# Exploring a minibinder interface with PqqD

The target was pyrroloquinoline quinone biosynthesis protein PqqD, from unclassified Elusimicrobiota.

Target sequence: MLRIKRDLAYRRIAEELFIVDAAKSELHELNGPAAVIWEGIASGKNGPGIISDIVSEFEVDEKTARADLAEFTEELLRQGLLTNANS

Starting minibinder: SLDEEARKYIEEAEELMKDPKLTEDDKFIALVIAAVFERYLPKQKLSEEDLKEFLRMSKEMIKFIKEGKLEDNLEEYKKFLQFIARLLKIMR

Co-folded model of the target and the binder:
């Protein structure tokens, strides 16, 4: 199960989402599907819900949205902004 | 000096973070200012030009917070965050 890393602060401003990792003094900017994916995970949406949001907002088909979800989730895990909670 | 002016804004950001009446955006700005100073103070890897611009924008953001006008100035808020994101990468 994916969760946002603990103790991150984040705010959506127009098309961009900004994330502060205070422990590392880092500020990240997400946009496009990455911002939608982040907010979906942060608010507890499941994969199908996030895919639906991507399809609706970016006018892409479900196959593309599913690939985006996988790609950006993997990137966010690599950056340490998401954690895998059941491991 | 610029270092003394920066210290003033560190102190203001810390005081703002303690105020329970602040909005979440207000607290976010204070947190972002603090993040720059935590990177800057040990390494001093900002040009004088960048440090001056950071201080100018931070003063503007703190003014918006104190006057309750941040929602009326979202473009400036976004510009501030985009600038800070670039600064923190430079100081890495």
């Amino acid at each position: 199960m994916l969760r946002i890393k603990r103790d991150l602060a984040y705010r959506r401003i127009a098309e961009e989402l900004f994330i502060v990792d205070a422990a590392k003094s880092e500020l990240h900017e997400l946009n496009g599907p990455a911002a939608v994916i982040w907010e979906g995970i942060a608010s507890g949406k499941n994969g199908p819900g996030i895919i639906s949001d991507i399809v609706s907002e970016f006018e892409v088909d479900e196959k593309t949205a599913r690939a985006d979800l996988a790609e950006f989730t993997e990137e966010l895990l690599r950056q340490g902004l998401l954690t895998n909670a059941n491991s | 000096s610029l270092d003394e002016e920066a210290r003033k804004y560190i102190e203001e950001a810390e005081e703002l973070m303690k105020d329970p009446k602040l909005t979440e955006d207000d607290k976010f700005i204070a947190l972002v200012i603090a993040a720059v100073f935590e990177r800057y103070l040990p390494k001093q890897k900002l040009s004088e030009e960048d440090l001056k611009e950071f201080l100018r924008m931070s003063k503007e953001m703190i003014k918006f917070i104190k006057e309750g006008k941040l929602e009326d100035n979202l473009e400036e808020y976004k510009k501030f965050l985009q600038f800070i994101a670039r600064l923190l990468k430079i100081m890495r």

All structures and effects on binding described here were predicted by a model, and none was measured at the bench.

## 1. A35M and R39L

Together, A35M and R39L were predicted to stabilize the complex relative to the starting binder. On the binder's second helix, Ala35 had touched only target Ser25, whereas methionine also reached Val20 and Ala22. Binder Leu39 stayed against target Ser25 but gave up arginine's hydrogen bonds to the Lys24 and Ser25 backbone. Broader nonpolar packing may have outweighed that loss. This design became the template, the base for further edits.

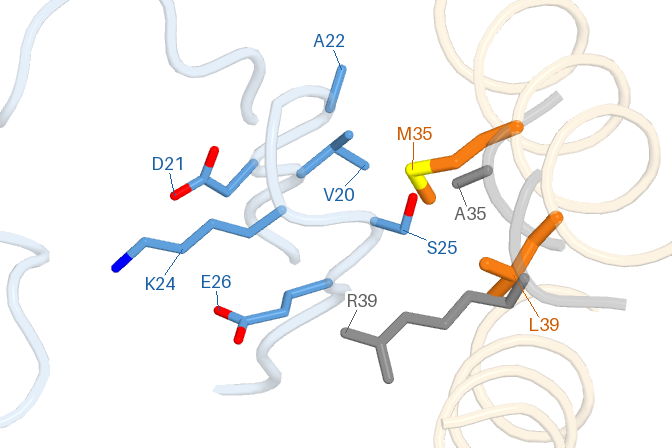
A35M and R39L near target Val20, Ala22, Lys24 and Ser25, with old side chains in gray, new ones in orange and target residues in blue. Dashes in these pictures mark polar contacts in a single prediction; the text follows the consensus of the predictions, so the two can differ.

## 2. F28L and L81A

Pairing F28L with L81A had a strongly negative predicted effect. In the template, Phe28 on the second helix lay against target Ala9, Tyr10, Arg11, Phe18 and Val20, while Leu81 on the binder's fourth helix met target Ile13, Phe18 and Leu27. The edited binder could not be placed reliably. Shrinking both side chains plausibly removed too much hydrophobic surface, and neither edit was kept.

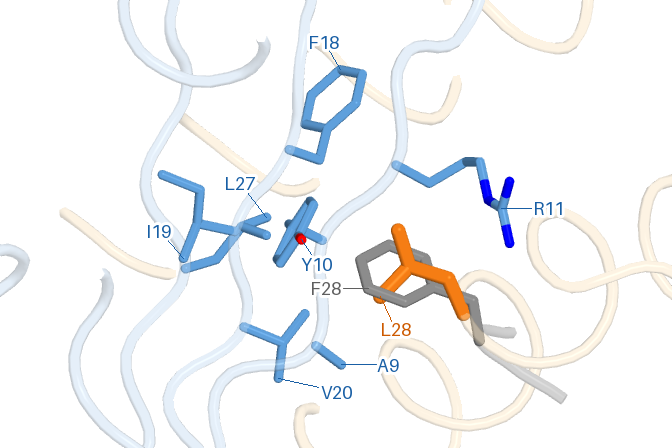
F28L among target Ala9, Tyr10, Arg11, Phe18 and Val20.

## 3. F28W

On its own, F28W was predicted to destabilize the complex severely. Tryptophan retained phenylalanine's partners and added target Ile13, but binder Glu24 lost its packing against target Arg11, and binder Leu31 came away from target Val20. The larger ring may have crowded its neighbors off the surface. The template kept Phe28.

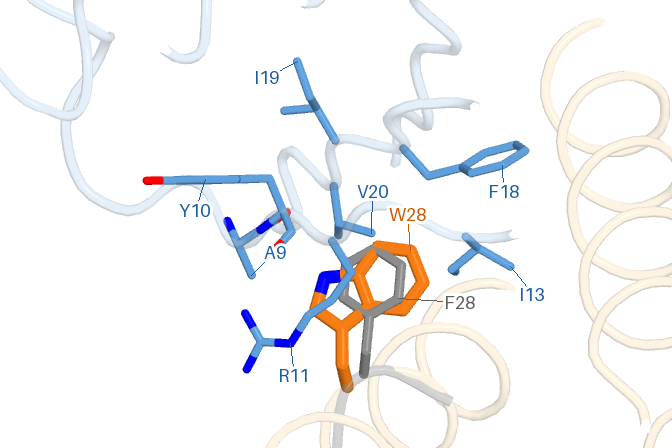
F28W beside target Ala9, Tyr10, Arg11, Ile13, Phe18 and Val20.

## 4. F28Y and I84R

The predicted effect of F28Y with I84R was strongly negative, and both were dropped. One edit added a hydroxyl to the binder's closely packed ring, and the other put a charge where binder Ile84 had rested on target Leu27. Burying either polar group could be costly, but no dependable arrangement emerged to test that idea.

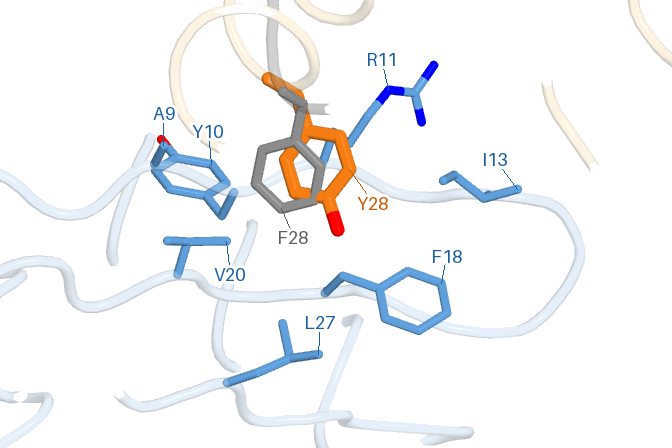
F28Y with target Ala9, Tyr10, Arg11, Phe18 and Val20.

## 5. E24D and Q82N

E24D and Q82N were predicted to destabilize the complex greatly, although each removed only a methylene group. Binder Asp24 still touched target Arg11 and even formed a salt bridge with it. Binder Gln82, however, had packed against target Phe18 and hydrogen-bonded to Glu29, and asparagine hardly reached either. That shortfall seems the likelier cause, though the edits were not separated. The template stood.

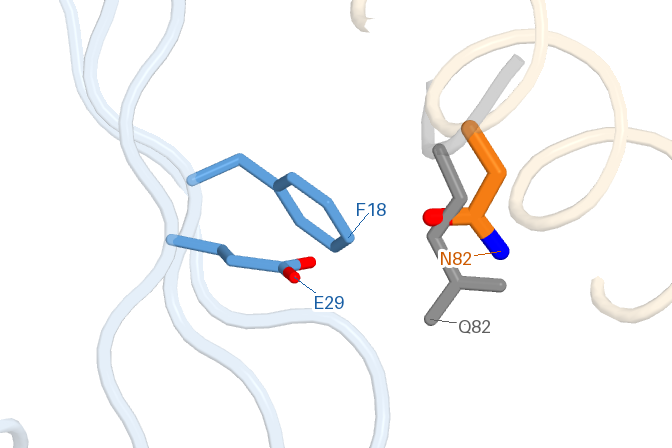
Q82N next to target Phe18 and Glu29.

## 6. R92N

The single edit R92N had a positive predicted effect and entered the template. At the binder's C-terminus, arginine had hydrogen-bonded to the backbone of target Lys24 and leaned on Glu26. Asparagine bonded to the backbone of both Lys24 and Ser25, and elsewhere binder Gln82 gained packing against target Glu29. A compact amide may suit these backbone groups because it has less flexibility to lose than arginine.

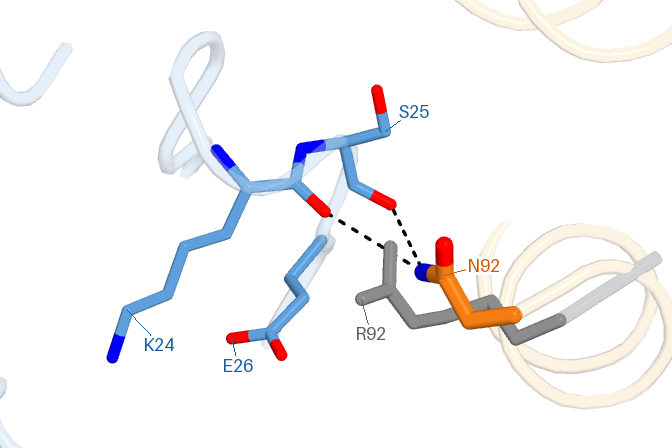
R92N alongside target Lys24, Ser25 and Glu26.

## 7. I84A and A85R

I84A combined with A85R was predicted to stabilize the complex. Both positions, on the binder's fourth helix, had contacted target Leu27. Ala84 largely let go, while Arg85 hydrogen-bonded to the backbone of Leu27 and lay along target Leu27, His28 and Glu29. Binder Leu88 lost its contact with target Glu26.

Arginine's long stem and polar tip probably suit this strand, which offers both side chains to pack against and backbone to bond with. The gain belonged to the pair, however, and both edits joined the template.

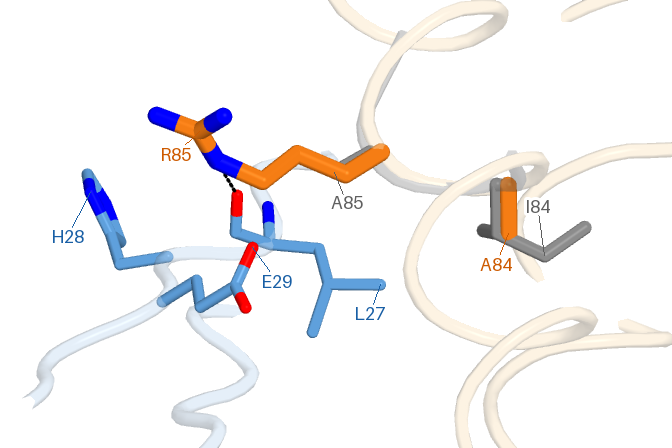
I84A and A85R by target Leu27, His28 and Glu29.

## 8. L81E and L88F

For L81E with L88F, the predicted effect was strongly negative. Binder Leu81 had sat against target Phe18 and Leu27, and binder Leu88 against target Ser25. The new design gave no trustworthy binding geometry. A carboxylate would be expected to fare badly on that hydrophobic patch, though the extra bulk at position 88 may also have mattered. Neither edit was retained.

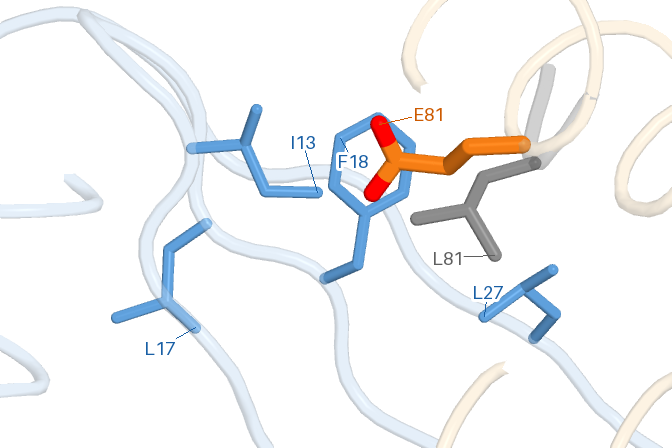
L81E, overlaid on the template's pose, near target Ile13, Leu17, Phe18 and Leu27.

## 9. K78G and L81W

K78G and L81W were predicted to destabilize the complex sharply and were set aside. Binder Trp81 kept target Phe18 and Leu27, reached Val20 and hydrogen-bonded to Glu29. Glycine, meanwhile, erased binder Lys78's salt bridge to target Glu16 and its packing against Phe18. Binder Gln82 and Arg85 also lost touch with target Phe18 and His28, respectively. The missing charge pair, glycine's low helix propensity and crowding by tryptophan could all have contributed.

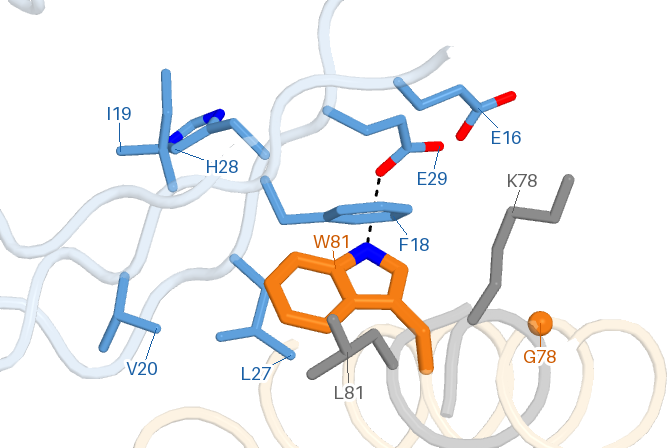
K78G and L81W with target Glu16, Phe18, Val20, Leu27 and Glu29.

## 10. Y77M and Q82R

The predicted effect of Y77M plus Q82R was about neutral, so the template was unchanged. Binder Met77 rested on target Ile13 as tyrosine had. Binder Arg82 traded glutamine's packing against target Phe18 and hydrogen bond to Glu29 for salt bridges to Glu16 and Glu29. Surface salt bridges compete with water, which may explain why these brought no evident gain.

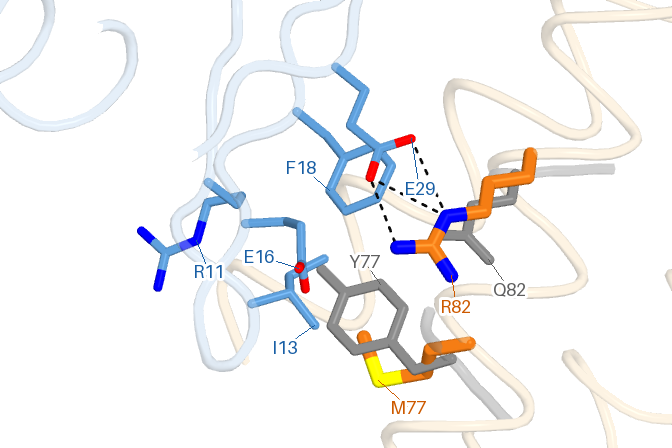
Y77M and Q82R near target Ile13, Glu16, Phe18 and Glu29.

## 11. L31H and L88R

L31H with L88R was predicted to destabilize the complex severely. Binder Leu31 had covered target Val20, but histidine found no lasting partner. Binder Arg88 added a hydrogen bond to the backbone of target Ser25. Around them, binder Met35 shifted from target Val20 toward Glu26 and Leu27, and binder Leu39 and Leu81 each lost packing. Uncovering Val20 may have cost more than the new bond returned, and the pair was discarded.

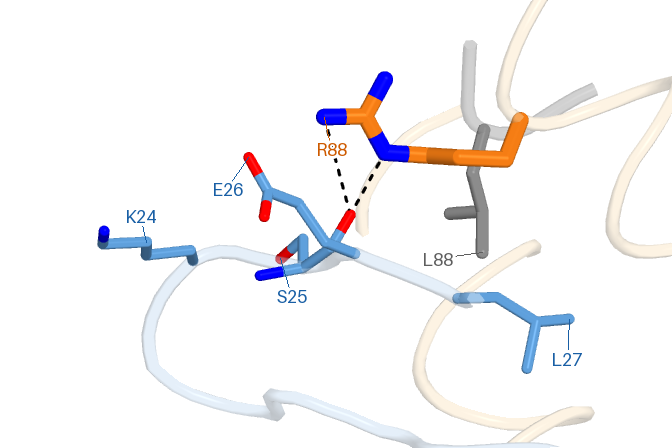
L88R beside target Lys24, Ser25, Glu26 and Leu27.

## 12. V32I and L81F

V32I and L81F had a negative predicted effect and were not adopted. Binder Ile32 settled onto target Val20 and Leu27, which valine had only grazed, and binder Phe81 added target His28 to leucine's partners. Yet binder Lys78 lost its salt bridge to target Glu16, and both it and binder Gln82 left target Phe18. The larger side chains seem to have gained contacts at their neighbors' expense.

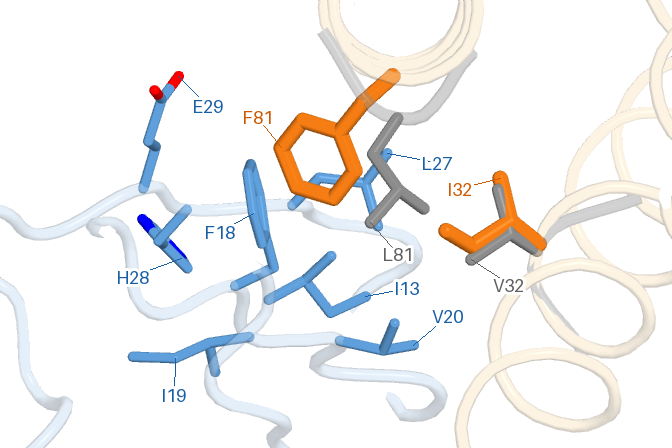
V32I and L81F among target Phe18, Val20, Leu27 and His28.

## 13. D25W and L81M

Combining D25W with L81M was predicted to destabilize the complex greatly. On the binder's second helix, Asp25 had formed a salt bridge with target Arg11, which tryptophan replaced with packing against Arg11 and Ile13. Binder Met81 kept leucine's partners, but binder Lys78 and Gln82 slipped off target Phe18. Either the lost charge pair or the rearranged packing could account for the result. The template stayed as it was.

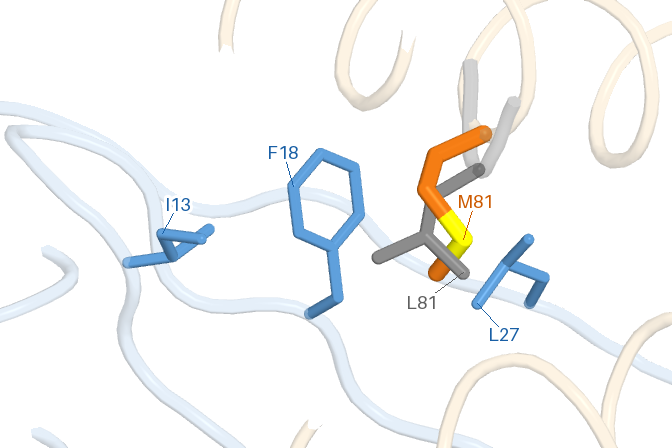
L81M against target Ile13, Phe18 and Leu27.

## 14. R85Y and N92Q

With R85Y and N92Q, the predicted effect was strongly negative, and neither was carried forward. Binder Tyr85 touched only target Leu27, giving up arginine's backbone hydrogen bond and its reach to His28 and Glu29. Binder Gln92 preserved the bond to the backbone of target Ser25. The contacts therefore point toward position 85, where a rigid ring may be unable to follow the strand.

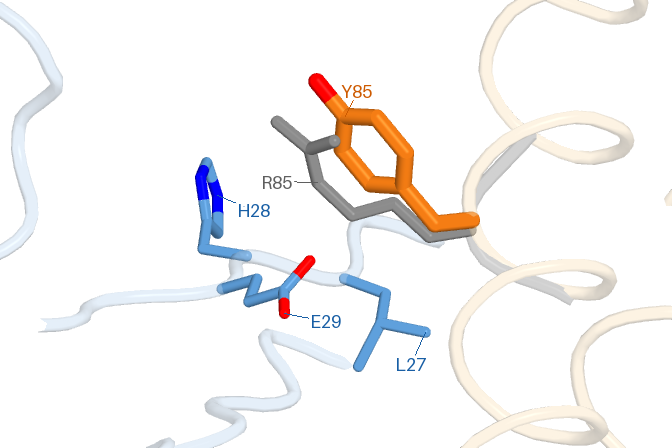
R85Y next to target Leu27, His28 and Glu29.

## 15. V32D

V32D alone was predicted to destabilize the complex severely. Binder Val32 had merely brushed target Val20 and Leu27, yet with aspartate there the model found no convincing placement. A charge facing these hydrophobic residues would probably shed water without gaining a partner, so even a light contact can restrict the choice of side chain. Valine remained in the template.

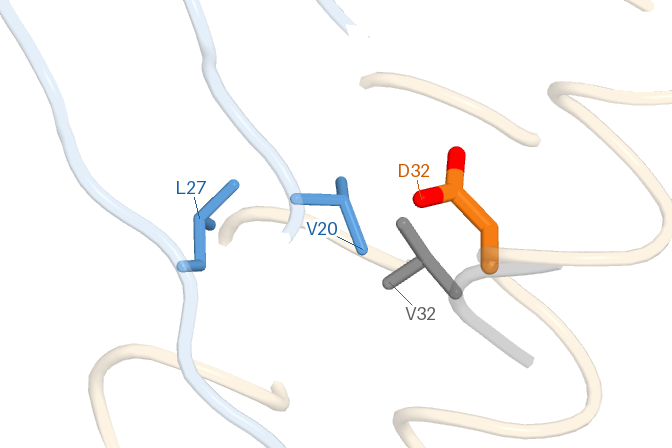
V32D near target Val20 and Leu27.

## 16. D25L and L39F

The predicted effect of D25L with L39F was negative. Binder Leu25 touched target Arg11 but could not replace aspartate's salt bridge, and binder Phe39 simply took over leucine's contact with target Ser25. Binder Glu24, Lys78 and Leu81 also lost some packing. Like design 13, this suggests a preference for an acid opposite Arg11, without isolating it. Both edits were left behind.

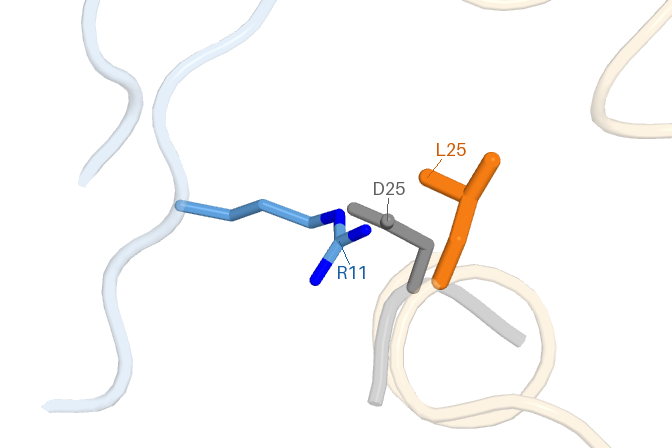
D25L beside target Arg11.

## 17. E24Y and F28L

E24Y and F28L were predicted to leave the stability of the complex about the same. Binder Leu28 held target Ala9, Tyr10 and Val20 but not Arg11 or Phe18, while binder Tyr24 exchanged contact with Arg11 for a hydrogen bond to the Tyr10 backbone. Binder Asp25, Leu31 and Val32 gained packing, although Arg85 lost its backbone bond. Gains and losses may have cancelled. The template was retained, but leucine was tolerable here, which hints that L81A mattered in design 2.

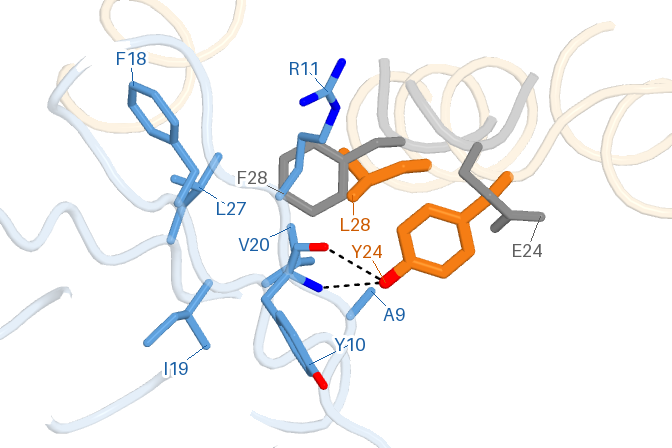
E24Y and F28L with target Ala9, Tyr10, Arg11, Phe18 and Val20.

## 18. F28H and A84S

F28H paired with A84S was predicted to destabilize the complex, leaving the template in place. Of phenylalanine's partners, binder His28 kept only target Ala9. Binder Ser84, like alanine, scarcely met target Leu27. The more probable cause was the smaller, more polar ring at position 28 covering too little of a largely nonpolar surface.

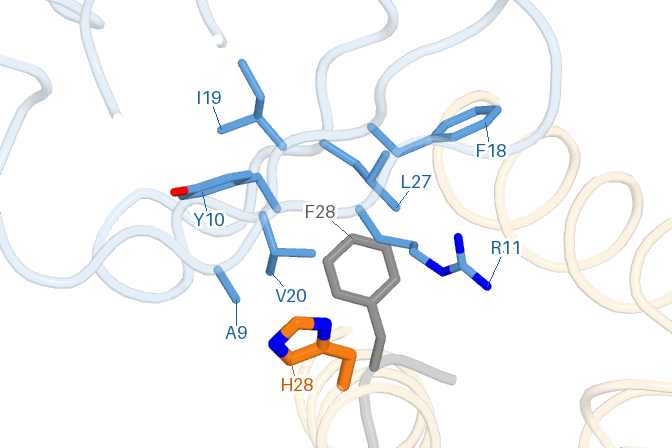
F28H among target Ala9, Tyr10, Arg11, Phe18 and Val20.

## 19. E24Q and N92Q

E24Q with N92Q had an essentially neutral predicted effect and was not taken up. Binder Gln24 still lay against target Arg11, and binder Gln92 still bonded to the backbone of target Ser25. The charge at position 24 thus appeared dispensable, and the tolerance for Gln92 strengthened the case that R85Y drove the loss in design 14.

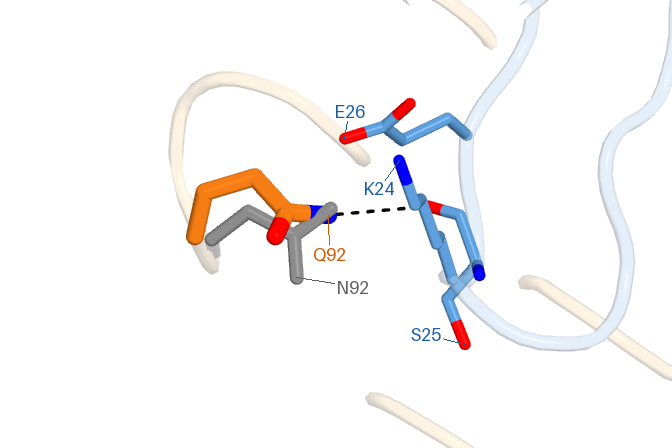
N92Q alongside target Lys24, Ser25 and Glu26.

## What the predictions favor

The best of the series was design 7, carrying A35M, R39L, I84A, A85R and R92N. Together these edits were predicted to stabilize the complex greatly relative to the start, and the interface was modelled with confidence.

Final sequence: SLDEEARKYIEEAEELMKDPKLTEDDKFIALVIAMVFELYLPKQKLSEEDLKEFLRMSKEMIKFIKEGKLEDNLEEYKKFLQFARRLLKIMN

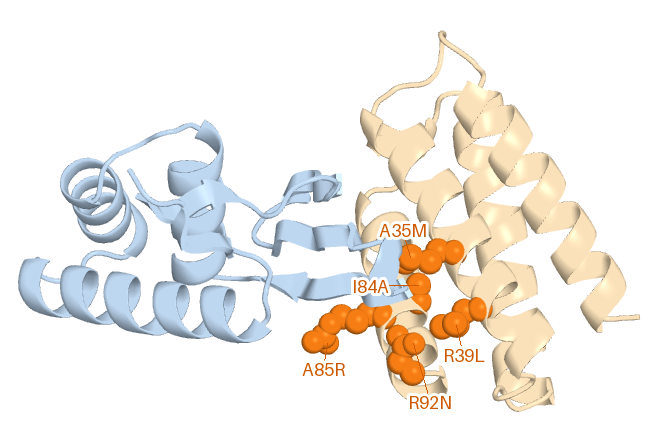
The whole final complex, with the target in pale blue, the binder in pale orange and side chains that differ from the start as orange spheres.

The predictions favor a binder whose second and fourth helices cover the target's hydrophobic strand residues Phe18, Val20 and Leu27 with closely fitting nonpolar side chains. Binder Phe28, Leu31, Met35 and Leu81 supplied that cover. Position 28 accepted leucine in one setting, whereas every design that replaced Leu81 fared worse, always with a second edit present.

Around this center, the predictions favor polar groups with suitable reach. On the binder, that means an acid at 25 for target Arg11, lysine at 78 for target Glu16, and glutamine or arginine at 82 for target Glu29. Target backbone offers further anchors, at Leu27 for binder Arg85 and at Ser25 for an amide at binder position 92.

They argue against tryptophan at binder position 28 and aspartate at 32. Less directly, through paired edits, they also disfavor polar residues at 28, 31 or 81, a shortened side chain at 82, tyrosine at 85, and added bulk that gains contacts by displacing those of its neighbors.